# A nanobody against an Actinomadura madurae peptidylprolyl isomerase

Target sequence: MAGSGSSGPCRYLPATTEKIKQSGTPPATPPARSPSRADLRTDLGTIAVELDPGKAPCTVNSLAYLAGRKFFDGSRCHRLTTDSSLKILQCGDPSGSGTGGPSYRFGDESLSSARYTRGTVAMANAGPGTNGSQFFILYADAERLPASYTVFGRVTSGMEVIDKVAKEGVENGTTDGEPKQRLTITELRTT

Starting nanobody (VHH): QVQLQESGGGLVQAGGSLRLSCAASGNIVSINIMGWYRQAPGKERELVASISSDGSTNYADSVKGRFTISRDNAKNTVYLQMNSLKPEDTAVYYCAATNPLIISTSRRGYDGADYWGQGTQVTVSS

In silico complex, binder last:
């Protein structure tokens, strides 16, 4: 039986998020061969991400589990920030509401070594130990971002997709909200 | 931690005006967007107006042309000038602020905020 309780290095506990998409639970022990790459295939092009299972093994395990169940397919990136202090695109919520995620939550990983630079991919959360499925991609360095978000990858190609979305700006005409340029993940695949 | 203090609410006749103020204190360096929400009895809280640190504004359709939001960054204070008030503007008005460095999975869409004031009552009599 995969994925719950105290047996294994990864602990996946019942979710406390508002909009749960039922997902099952990843195995508590990641597979012997961890994926090293994620492709976010979008309606504006593919964003390729090099994954870091060494620093974020449970996060990468969760991502691969969800990807294999097509959890992200058809989901849109729901939040863009354009302020000079933080430039991110936030994705991974199948409900699109900003409060969605899978039926589990799990702990943060390698926070003390986290670096938040252009191309960094990291987990959004609702406080310590509340990782689900939502993640963000930095499209500029964020020197003031506190070390509270698990880094699990880095974009190796496709930043121009994100830059295009950012250039169109935020739907409400401010610096934090829904992107004017809709970006939909048609498939998230790990390899 | 950020504290928000509203003032300026009260009772006014339809067609009248009020000016709300909201002063921010505490760890305010990280605040990017300030604004006003309102909640009428039995209704959900709704965005009225917001202003970012660069001066960009956003208004609910129901208040466009009647309400003006402004910001004094030196005083860390946001103002809502409410003109041509109608009875349907009656609500508790909440000052709100957003820290973009909170990358949350518990914030609803673009209408969420990270800090809230206690609220100030605005009552518009007909």
């Amino acid at each position: 039986m995969a994925g719950s309780g105290s047996s294994g290095p990864c602990r996946y506990l019942p979710a406390t998020t508002e909009k749960i998409k039922q997902s099952g639970t990843p195995p508590a022990t990641p597979p012997a061969r961890s994926p090293s790459r994620a492709d976010l295939r979008t309606d504006l092009g593919t964003i390729a991400v090099e994954l870091d299972p060494g620093k974020a093994p449970c996060t990468v395990n969760s991502l691969a589990y969800l990807a294999g169940r097509k959890f992200f397919d058809g989901s849109r990136c729901h939040r863009l920030t354009t302020d000079s202090s933080l430039k991110i695109l936030q994705c991974g919520d199948p409900s699109g509401s900003g409060t969605g995620g899978p039926s589990y939550r799990f702990g943060d990983e390698s926070l003390s070594s986290a670096r938040y630079t252009r191309g960094t991919v990291a987990m959004a959360n609702a406080g310590p130990g509340t990782n689900g499925s939502q993640f963000f991609i930095l499209y500029a360095d964020a020197e003031r971002l506190p070390a509270s978000y698990t880094v699990f990858g880095r974009v190796t190609s496709g930043m121009e997709v994100i830059d295009k979305v950012a250039k169109e700006g935020v739907e409400n005409g401010t610096t934090d909200g829904e992107p004017k340029q809709r970006l939909t993940i048609t498939e998230l695949r790990t390899t | 931690q950020v504290q928000l203090q509203e003032s300026g609410g009260g009772l006014v006749q339809a067609g009248g005006s009020l000016r709300l103020s909201c002063a921010a204190s505490g760890n305010i360096v990280s605040i990017n967007i300030m604004g006003w929400y309102r909640q009428a009895p039995g209704k959900e809280r709704e965005l009225v107006a917001s202003i970012s640190s660069d001066g960009s504004t956003n208004y609910a359709d129901s208040v466009k042309g009647r309400f003006t939001i402004s910001r004094d960054n030196a005083k860390n204070t946001v103002y809502l000038q409410m003109n041509s008030l109608k009875p349907e503007d009656t609500a508790v008005y909440y000052c709100a602020a957003t820290n973009p460095l909170i990358i949350s999975t518990s914030r609803r869409g673009y209408d969420g905020a990270d800090y809230w004031g206690q609220g100030t009552q605005v009552t518009v009599s007909s």

The site was a pocket on the isomerase, lined by Leu86, Ile88, Ala124, Phe136, Leu145 and Tyr149, with Arg79, Gln90 and Asn125 as polar partners. Around it lay the target's Asp83–Ser85, Ser97–Gly100 and Asn172–Asp176 loops. The binder reached in with CDR3, placing Ile103 in the pocket.

All structures and binding outcomes here came from a structure prediction model, and none was measured. Numbering runs sequentially along each chain, without an antibody scheme.

## The pocket and the nearby CDR1

Step 1 combined Asn32→Lys, Ser56→Arg, Ile103→Leu and Arg108→Lys, and ranked far worse than the start. The model could not place this binder reliably. Ile103 had nestled among the target's hydrophobic residues, and Arg108 had formed a salt bridge with target Glu18; binder positions 32 and 56 had no stable contacts. Leucine branches differently and may have fitted the pocket poorly, though the edits cannot be separated.

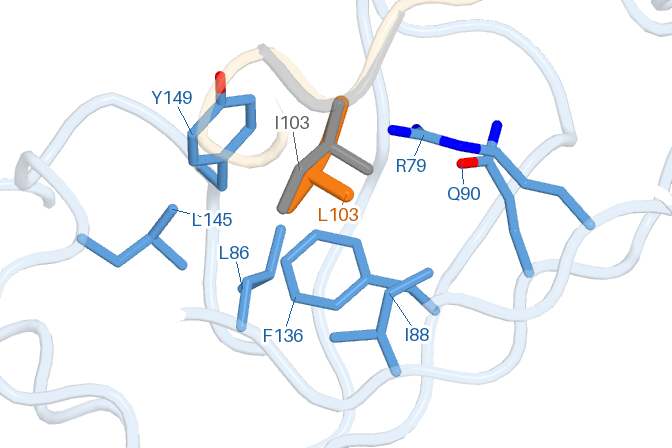
Ile103→Leu near target Leu86, Ile88, Phe136 and Tyr149, with the old side chain gray, the new one orange and target residues blue. In every panel, a dashed line is a polar contact in that particular model; some don't hold up in repeat predictions, and the text doesn't count them.

Step 2, with Ile33→Tyr, Asp54→Ser and Ile103→Thr, was also a far poorer predicted binder, with no dependable placement. Ile33 in CDR1 had only grazed target Thr175, and Asp54 in CDR2 had no lasting partner. Threonine keeps isoleucine's branching but is smaller and polar, plausibly a poor match for a greasy pocket.

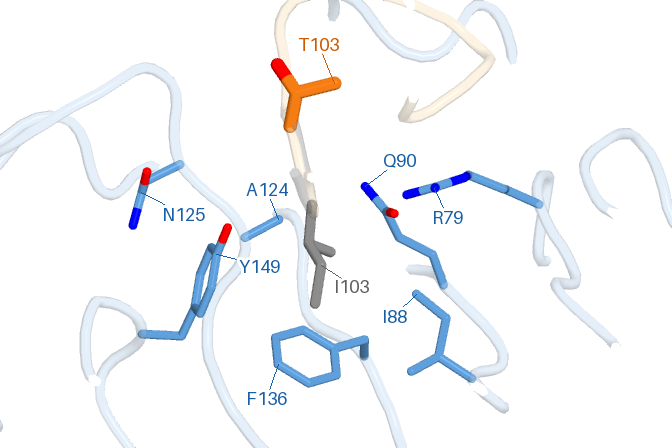
Ile103→Thr near target Ile88, Ala124, Phe136 and Tyr149.

Step 3 paired Ile31→Gly in CDR1 with Asn99→Asp in CDR3, was predicted to bind better, and became the running best. Neither position held a steady target contact before or after. Elsewhere, binder Ser53 gained a hydrogen bond to target Asp83, and binder Asn58 settled against target Gly173. The effect was presumably indirect, perhaps through loop shape.

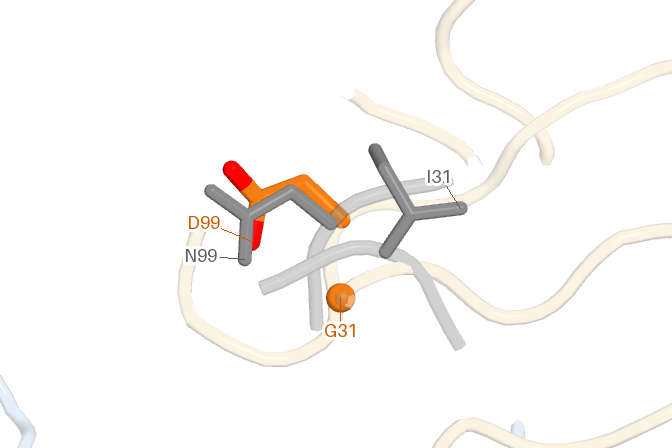
Asn99→Asp and Ile31→Gly, with no target residue close enough to draw.

## CDR3 and the rim of the pocket

Step 4 made Ile102→Val, Ser104→Asn, Thr105→Leu and Ser106→Ile, and predicted binding was far weaker. No credible complex emerged. The backbones of binder Ile102 and Ser104 had hydrogen-bonded to target Arg79 and Gln90, while Ser106 made only glancing contact. Thr105 had donated a hydrogen bond to the backbone of target Ala126, which leucine's side chain cannot do. Added bulk along this stretch may also have mattered.

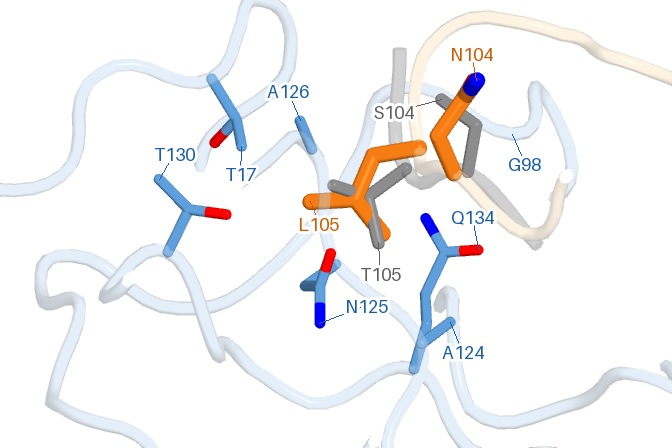
Thr105→Leu and Ser104→Asn near target Ala124, Asn125, Ala126 and Gln134.

Step 5 tried Thr98→Asp and Pro100→Phe, ranked about the same as the running best, and was not kept. Binder Pro100 had rested on target Asp83; the phenylalanine also reached target Ser85, Leu86 and Asp176, and its backbone bonded to Arg79. However, binder Asp98 pressed against the like-charged target Asp176, and binder Leu101 lost contact with target Leu145. Gains and costs may have cancelled.

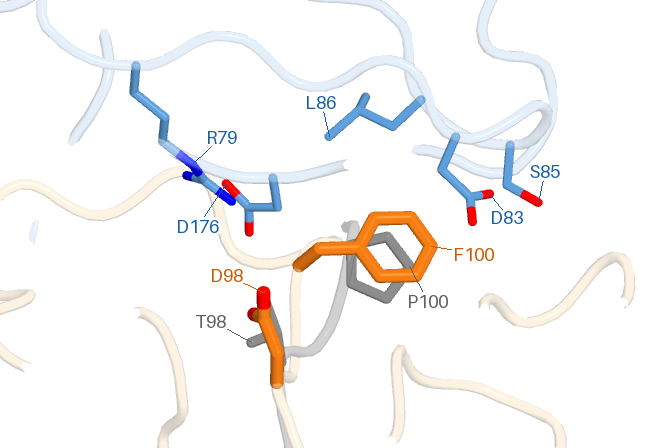
Pro100→Phe and Thr98→Asp near target Arg79, Asp83, Ser85, Leu86 and Asp176.

Step 6, carrying Ser52→Val, Pro100→Gly and Gly109→Asp, was far inferior by the score and left the binding mode uncertain. Ser52 in CDR2 had leaned on target Thr175, and Gly109 had shared a backbone hydrogen bond with target Ser97. Glycine at 100 removed the ring that had met target Asp83 and probably loosened the loop, while aspartate at 109 may have disturbed a turn suited to glycine.

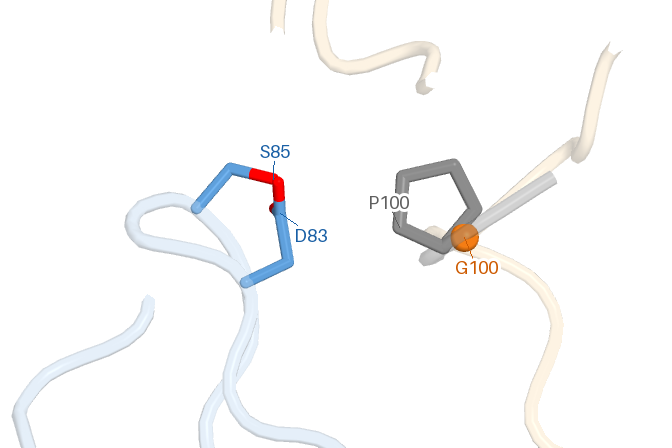
Pro100→Gly near target Asp83 and Ser85.

Step 7 brought back Thr98→Asp and Pro100→Phe alongside Ile33→Glu and Ile102→Thr. It was a better predicted binder, and all four edits entered the running best. Where Ile33 had only brushed the target, Glu33 lay against target Thr174 and Thr175, hydrogen-bonding to the latter's side chain and backbone. Binder Phe100 spread across target Thr81, Asp83, Ser85, Leu86 and Asp176, with binder Asp98 again beside that aspartate. The backbone of binder Gly31 gained bonds to target Ser85 and Arg144.

Binder Thr102, though, lost the backbone bond to target Arg79, and Leu101 and Ile103 gave up some packing. Comparison with step 5 points to the edits at 33 and 102, alone or in concert with the others; Glu33's new bonds make it the likelier contributor.

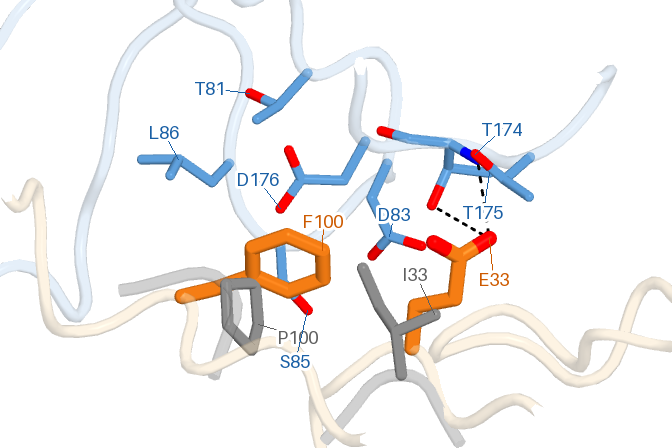
Pro100→Phe and Ile33→Glu near target Thr81, Asp83, Leu86, Thr174 and Thr175.

## The target's Asn172–Asp176 loop and the Asn125 edge

Step 8 introduced Asn58→Phe and Ser104→Arg and was predicted to bind far worse, with no trustworthy pose. Asn58 in CDR2 had hydrogen-bonded to the backbone of target Asn172 and Gly173, which a phenyl ring cannot do. Ser104 had bonded to target Gln90 through its backbone, and a long arginine may have crowded that approach.

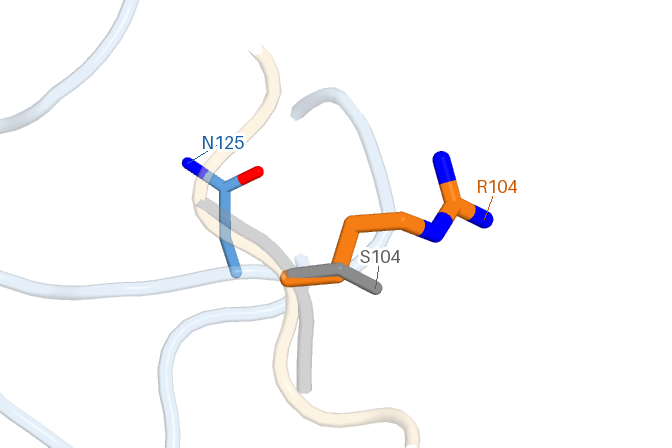
Ser104→Arg near target Asn125.

Step 9 swapped charges with Glu33→His and Asp98→Lys, and ranked far worse. Binder Lys98 replaced the like-charge pairing with a salt bridge to target Asp176, which looked attractive. But His33 lost the hold on target Thr174 and Thr175 and merely skimmed Asp83. Binder Gly31, Ser53 and Asn58 lost hydrogen bonds too. The salt bridge apparently could not make up for this network.

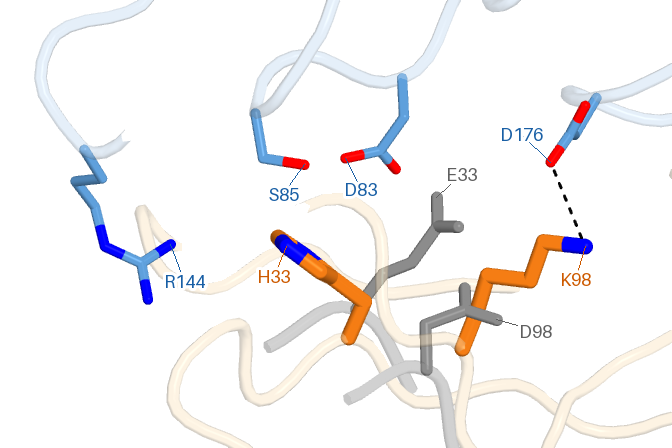
Glu33→His and Asp98→Lys near target Asp83, Ser85, Arg144 and Asp176, with the old binder laid onto the new pose.

Step 10 combined Glu33→Ile, Asn58→Asp and Thr105→Pro, and predicted binding was weaker. Binder Ile33 and Asp58 kept only faint contact with the target's 172–176 loop, giving up their predecessors' hydrogen bonds. Binder Pro105 still fitted against target Ala124–Ala126 and Gln134, but without a backbone NH or a hydroxyl it lost the bonds to Asn125 and Ala126. Some new contacts from binder Phe100 and Leu101 seemingly did not compensate.

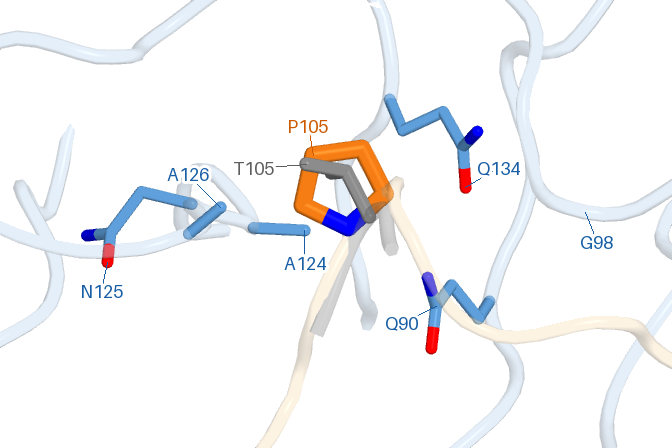
Thr105→Pro near target Ala124, Asn125, Ala126 and Gln134.

Step 11, with Asn58→Thr, Ser104→Pro and Thr105→Asn, was superior by the score and became the running best. Binder Asn105 kept the backbone pairing with target Asn125, hydrogen-bonded to the backbones of Ala124, Ala126 and Thr130, and added a bond from its own backbone to Gln134. An amide can both donate and accept, which suits such an edge.

Binder Pro104 preserved the backbone bond to target Gln90 and may have stiffened the loop. Thr58 retained its bond to target Gly173 but not to Asn172. Binder Glu33 and Arg107 also gained bonds to the backbones of target Asp176 and Gly98, respectively. Asn105 showed the clearest gain in contacts, but was not tested alone.

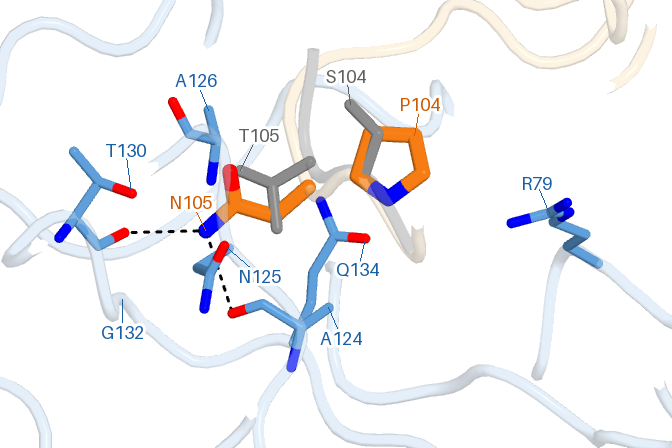
Thr105→Asn and Ser104→Pro near target Ala124, Asn125, Ala126, Thr130 and Gln134.

## Around the pocket: the flanks of CDR3, CDR1 and CDR2

Step 12 tested Ser52→Tyr and Ser106→Phe, giving a far poorer predicted binder that the model could not position convincingly. Binder Ser52 had lightly touched target Asp83 and Thr175, and binder Ser106 had just reached target Gly98, Thr99 and Ala126. Light contact need not mean spare room, and either ring may have been too large.

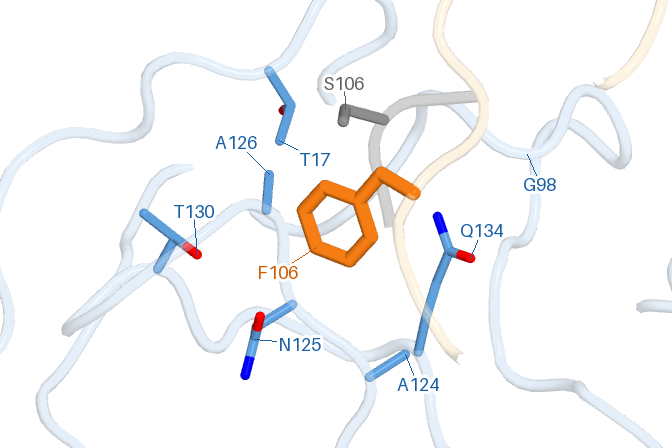
Ser106→Phe near target Gly98, Asn125 and Ala126.

Step 13 made Leu101→Tyr, Arg107→Ser and Gly112→Arg, and ranked far worse, without a reliable complex. Binder Leu101 had rested against target Arg144 and Pro146, with its backbone bonded to Tyr149, and tyrosine may have fitted there less well. Serine could not replace Arg107's salt bridge to target Asp176. Gly112 had no steady contact to lose.

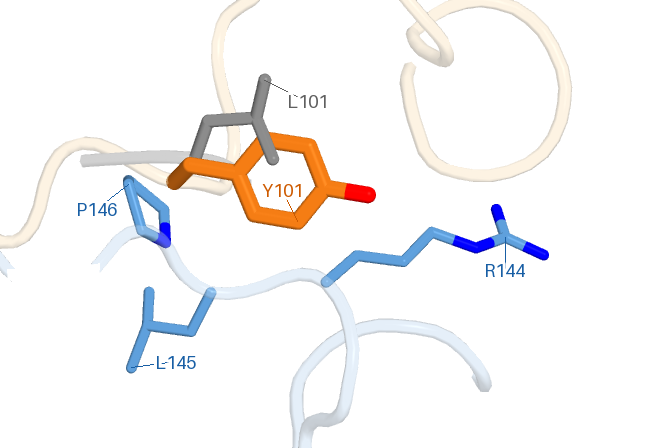
Leu101→Tyr near target Arg144, Leu145 and Pro146.

Step 14 involved Gly31→Leu, Glu33→Asp and Leu101→Val, and was predicted to bind far worse. Its placement was unresolved. Leucine at 31 may have obstructed the backbone's approach to target Ser85 and Arg144. Aspartate and valine kept the chemistry at 33 and 101 but shortened the reach, perhaps falling short of target Thr175 and Pro146, respectively.

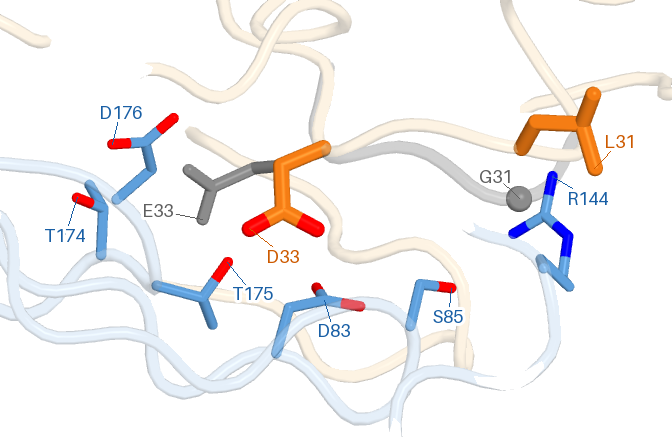
Glu33→Asp and Gly31→Leu near target Ser85, Arg144, Thr174 and Thr175, with the variant laid onto the earlier design's pose.

Step 15, with Ser50→Thr, Ser52→Asn, Ser53→Leu and Asn105→Gly, was far inferior by the score and had no well-defined pose. Binder Ser50 and Ser52 had been marginal contacts, but Ser53 had hydrogen-bonded to target Asp83, Ser84 and Ser85. Leucine removed that hydroxyl and glycine removed the amide at 105, probably weakening separate polar anchors together.

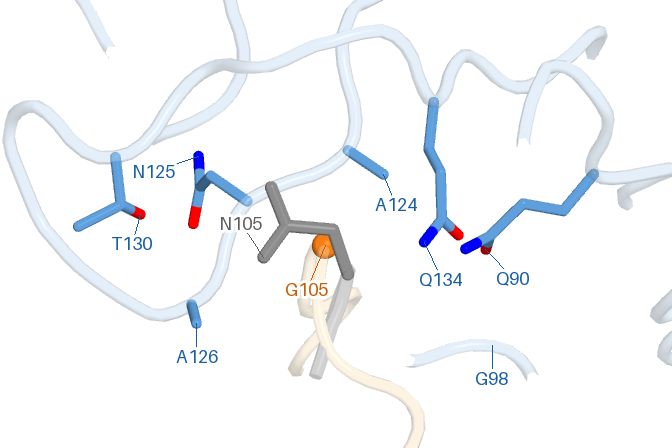
Asn105→Gly near target Ala124, Asn125, Ala126 and Thr130.

Step 16 combined Gly31→Ser, Phe100→Asp and Ser106→Pro, and predicted binding was far weaker, with the arrangement again uncertain. Aspartate at 100 traded a broad ring for a negative charge where Phe100 had met target Asp83 and Asp176, a likely source of repulsion. Ser31 and Pro106 could also have altered the backbone of their loops.

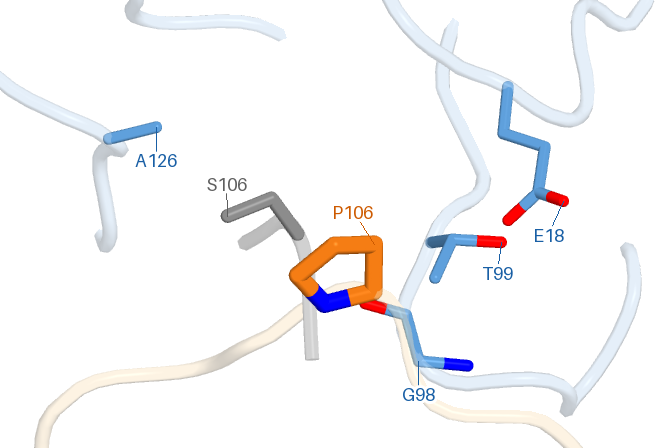
Ser106→Pro near target Glu18, Gly98, Thr99 and Ala126, with the variant laid onto the earlier design's pose.

Step 17 introduced Leu101→Phe, Thr102→Phe, Arg107→Tyr and Gly109→Ala, and ranked far worse. The model found no convincing fit. Binder Thr102 had only skirted target Arg79 and Tyr149, and adjacent rings at 101 and 102 may have crowded the pocket entrance. Tyr107 lacked the charge to pair with target Asp176, and Ala109 may have strained the backbone beside target Ser97.

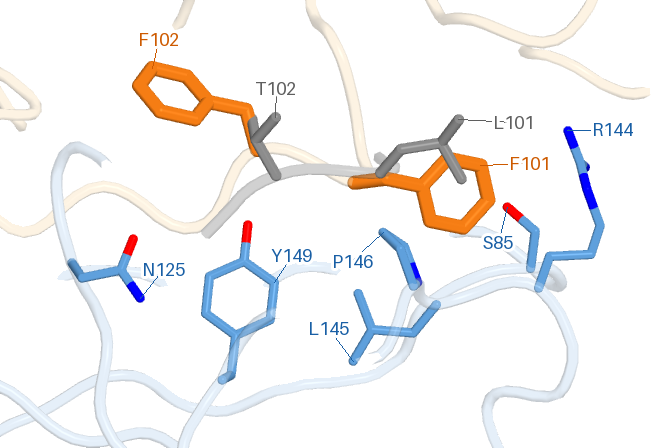
Leu101→Phe and Thr102→Phe near target Ser85, Arg144, Pro146 and Tyr149.

## The whole interface

The best design overall came from step 11 and carried the edits of steps 3, 7 and 11. It was predicted to bind far better than the start, with a confidently modelled interface.

Final sequence: QVQLQESGGGLVQAGGSLRLSCAASGNIVSGNEMGWYRQAPGKERELVASISSDGSTTYADSVKGRFTISRDNAKNTVYLQMNSLKPEDTAVYYCAADDFLTIPNSRRGYDGADYWGQGTQVTVSS

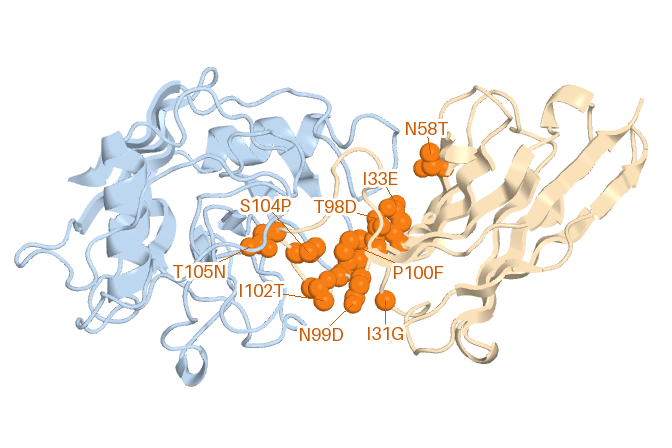
The final complex, with the target pale blue, the binder pale orange and side chains that differ from the start as orange spheres.

The predictions favored a hydrophobic anchor held in place by hydrogen bonds, many involving backbone. Binder Ile103 filled the pocket, Pro104 kept its backbone against target Gln90, and the small polar Asn105 engaged the target's Ala124–Ala126 edge. On the rim, they favored leucine at 101 and accommodated an aromatic ring at 100, with Arg107 paired to target Asp176 and Gly109 beside target Ser97.

Outside CDR3, they favored glycine at 31, a full-length glutamate at 33 reaching target Thr175, serine at 53 for the target's Asp83–Ser85 loop, and a hydrogen-bond donor at 58 for target Gly173.

They disfavored designs that replaced Ile103, Leu101, Arg107 or Gly109, added bulk at 52 or 106, placed glycine or aspartate at 100, or gave up the hydrogen bonds at 33 and 105. Even a new salt bridge at 98 did not offset the accompanying losses. Because every step combined edits, these preferences are inferences about groups of changes.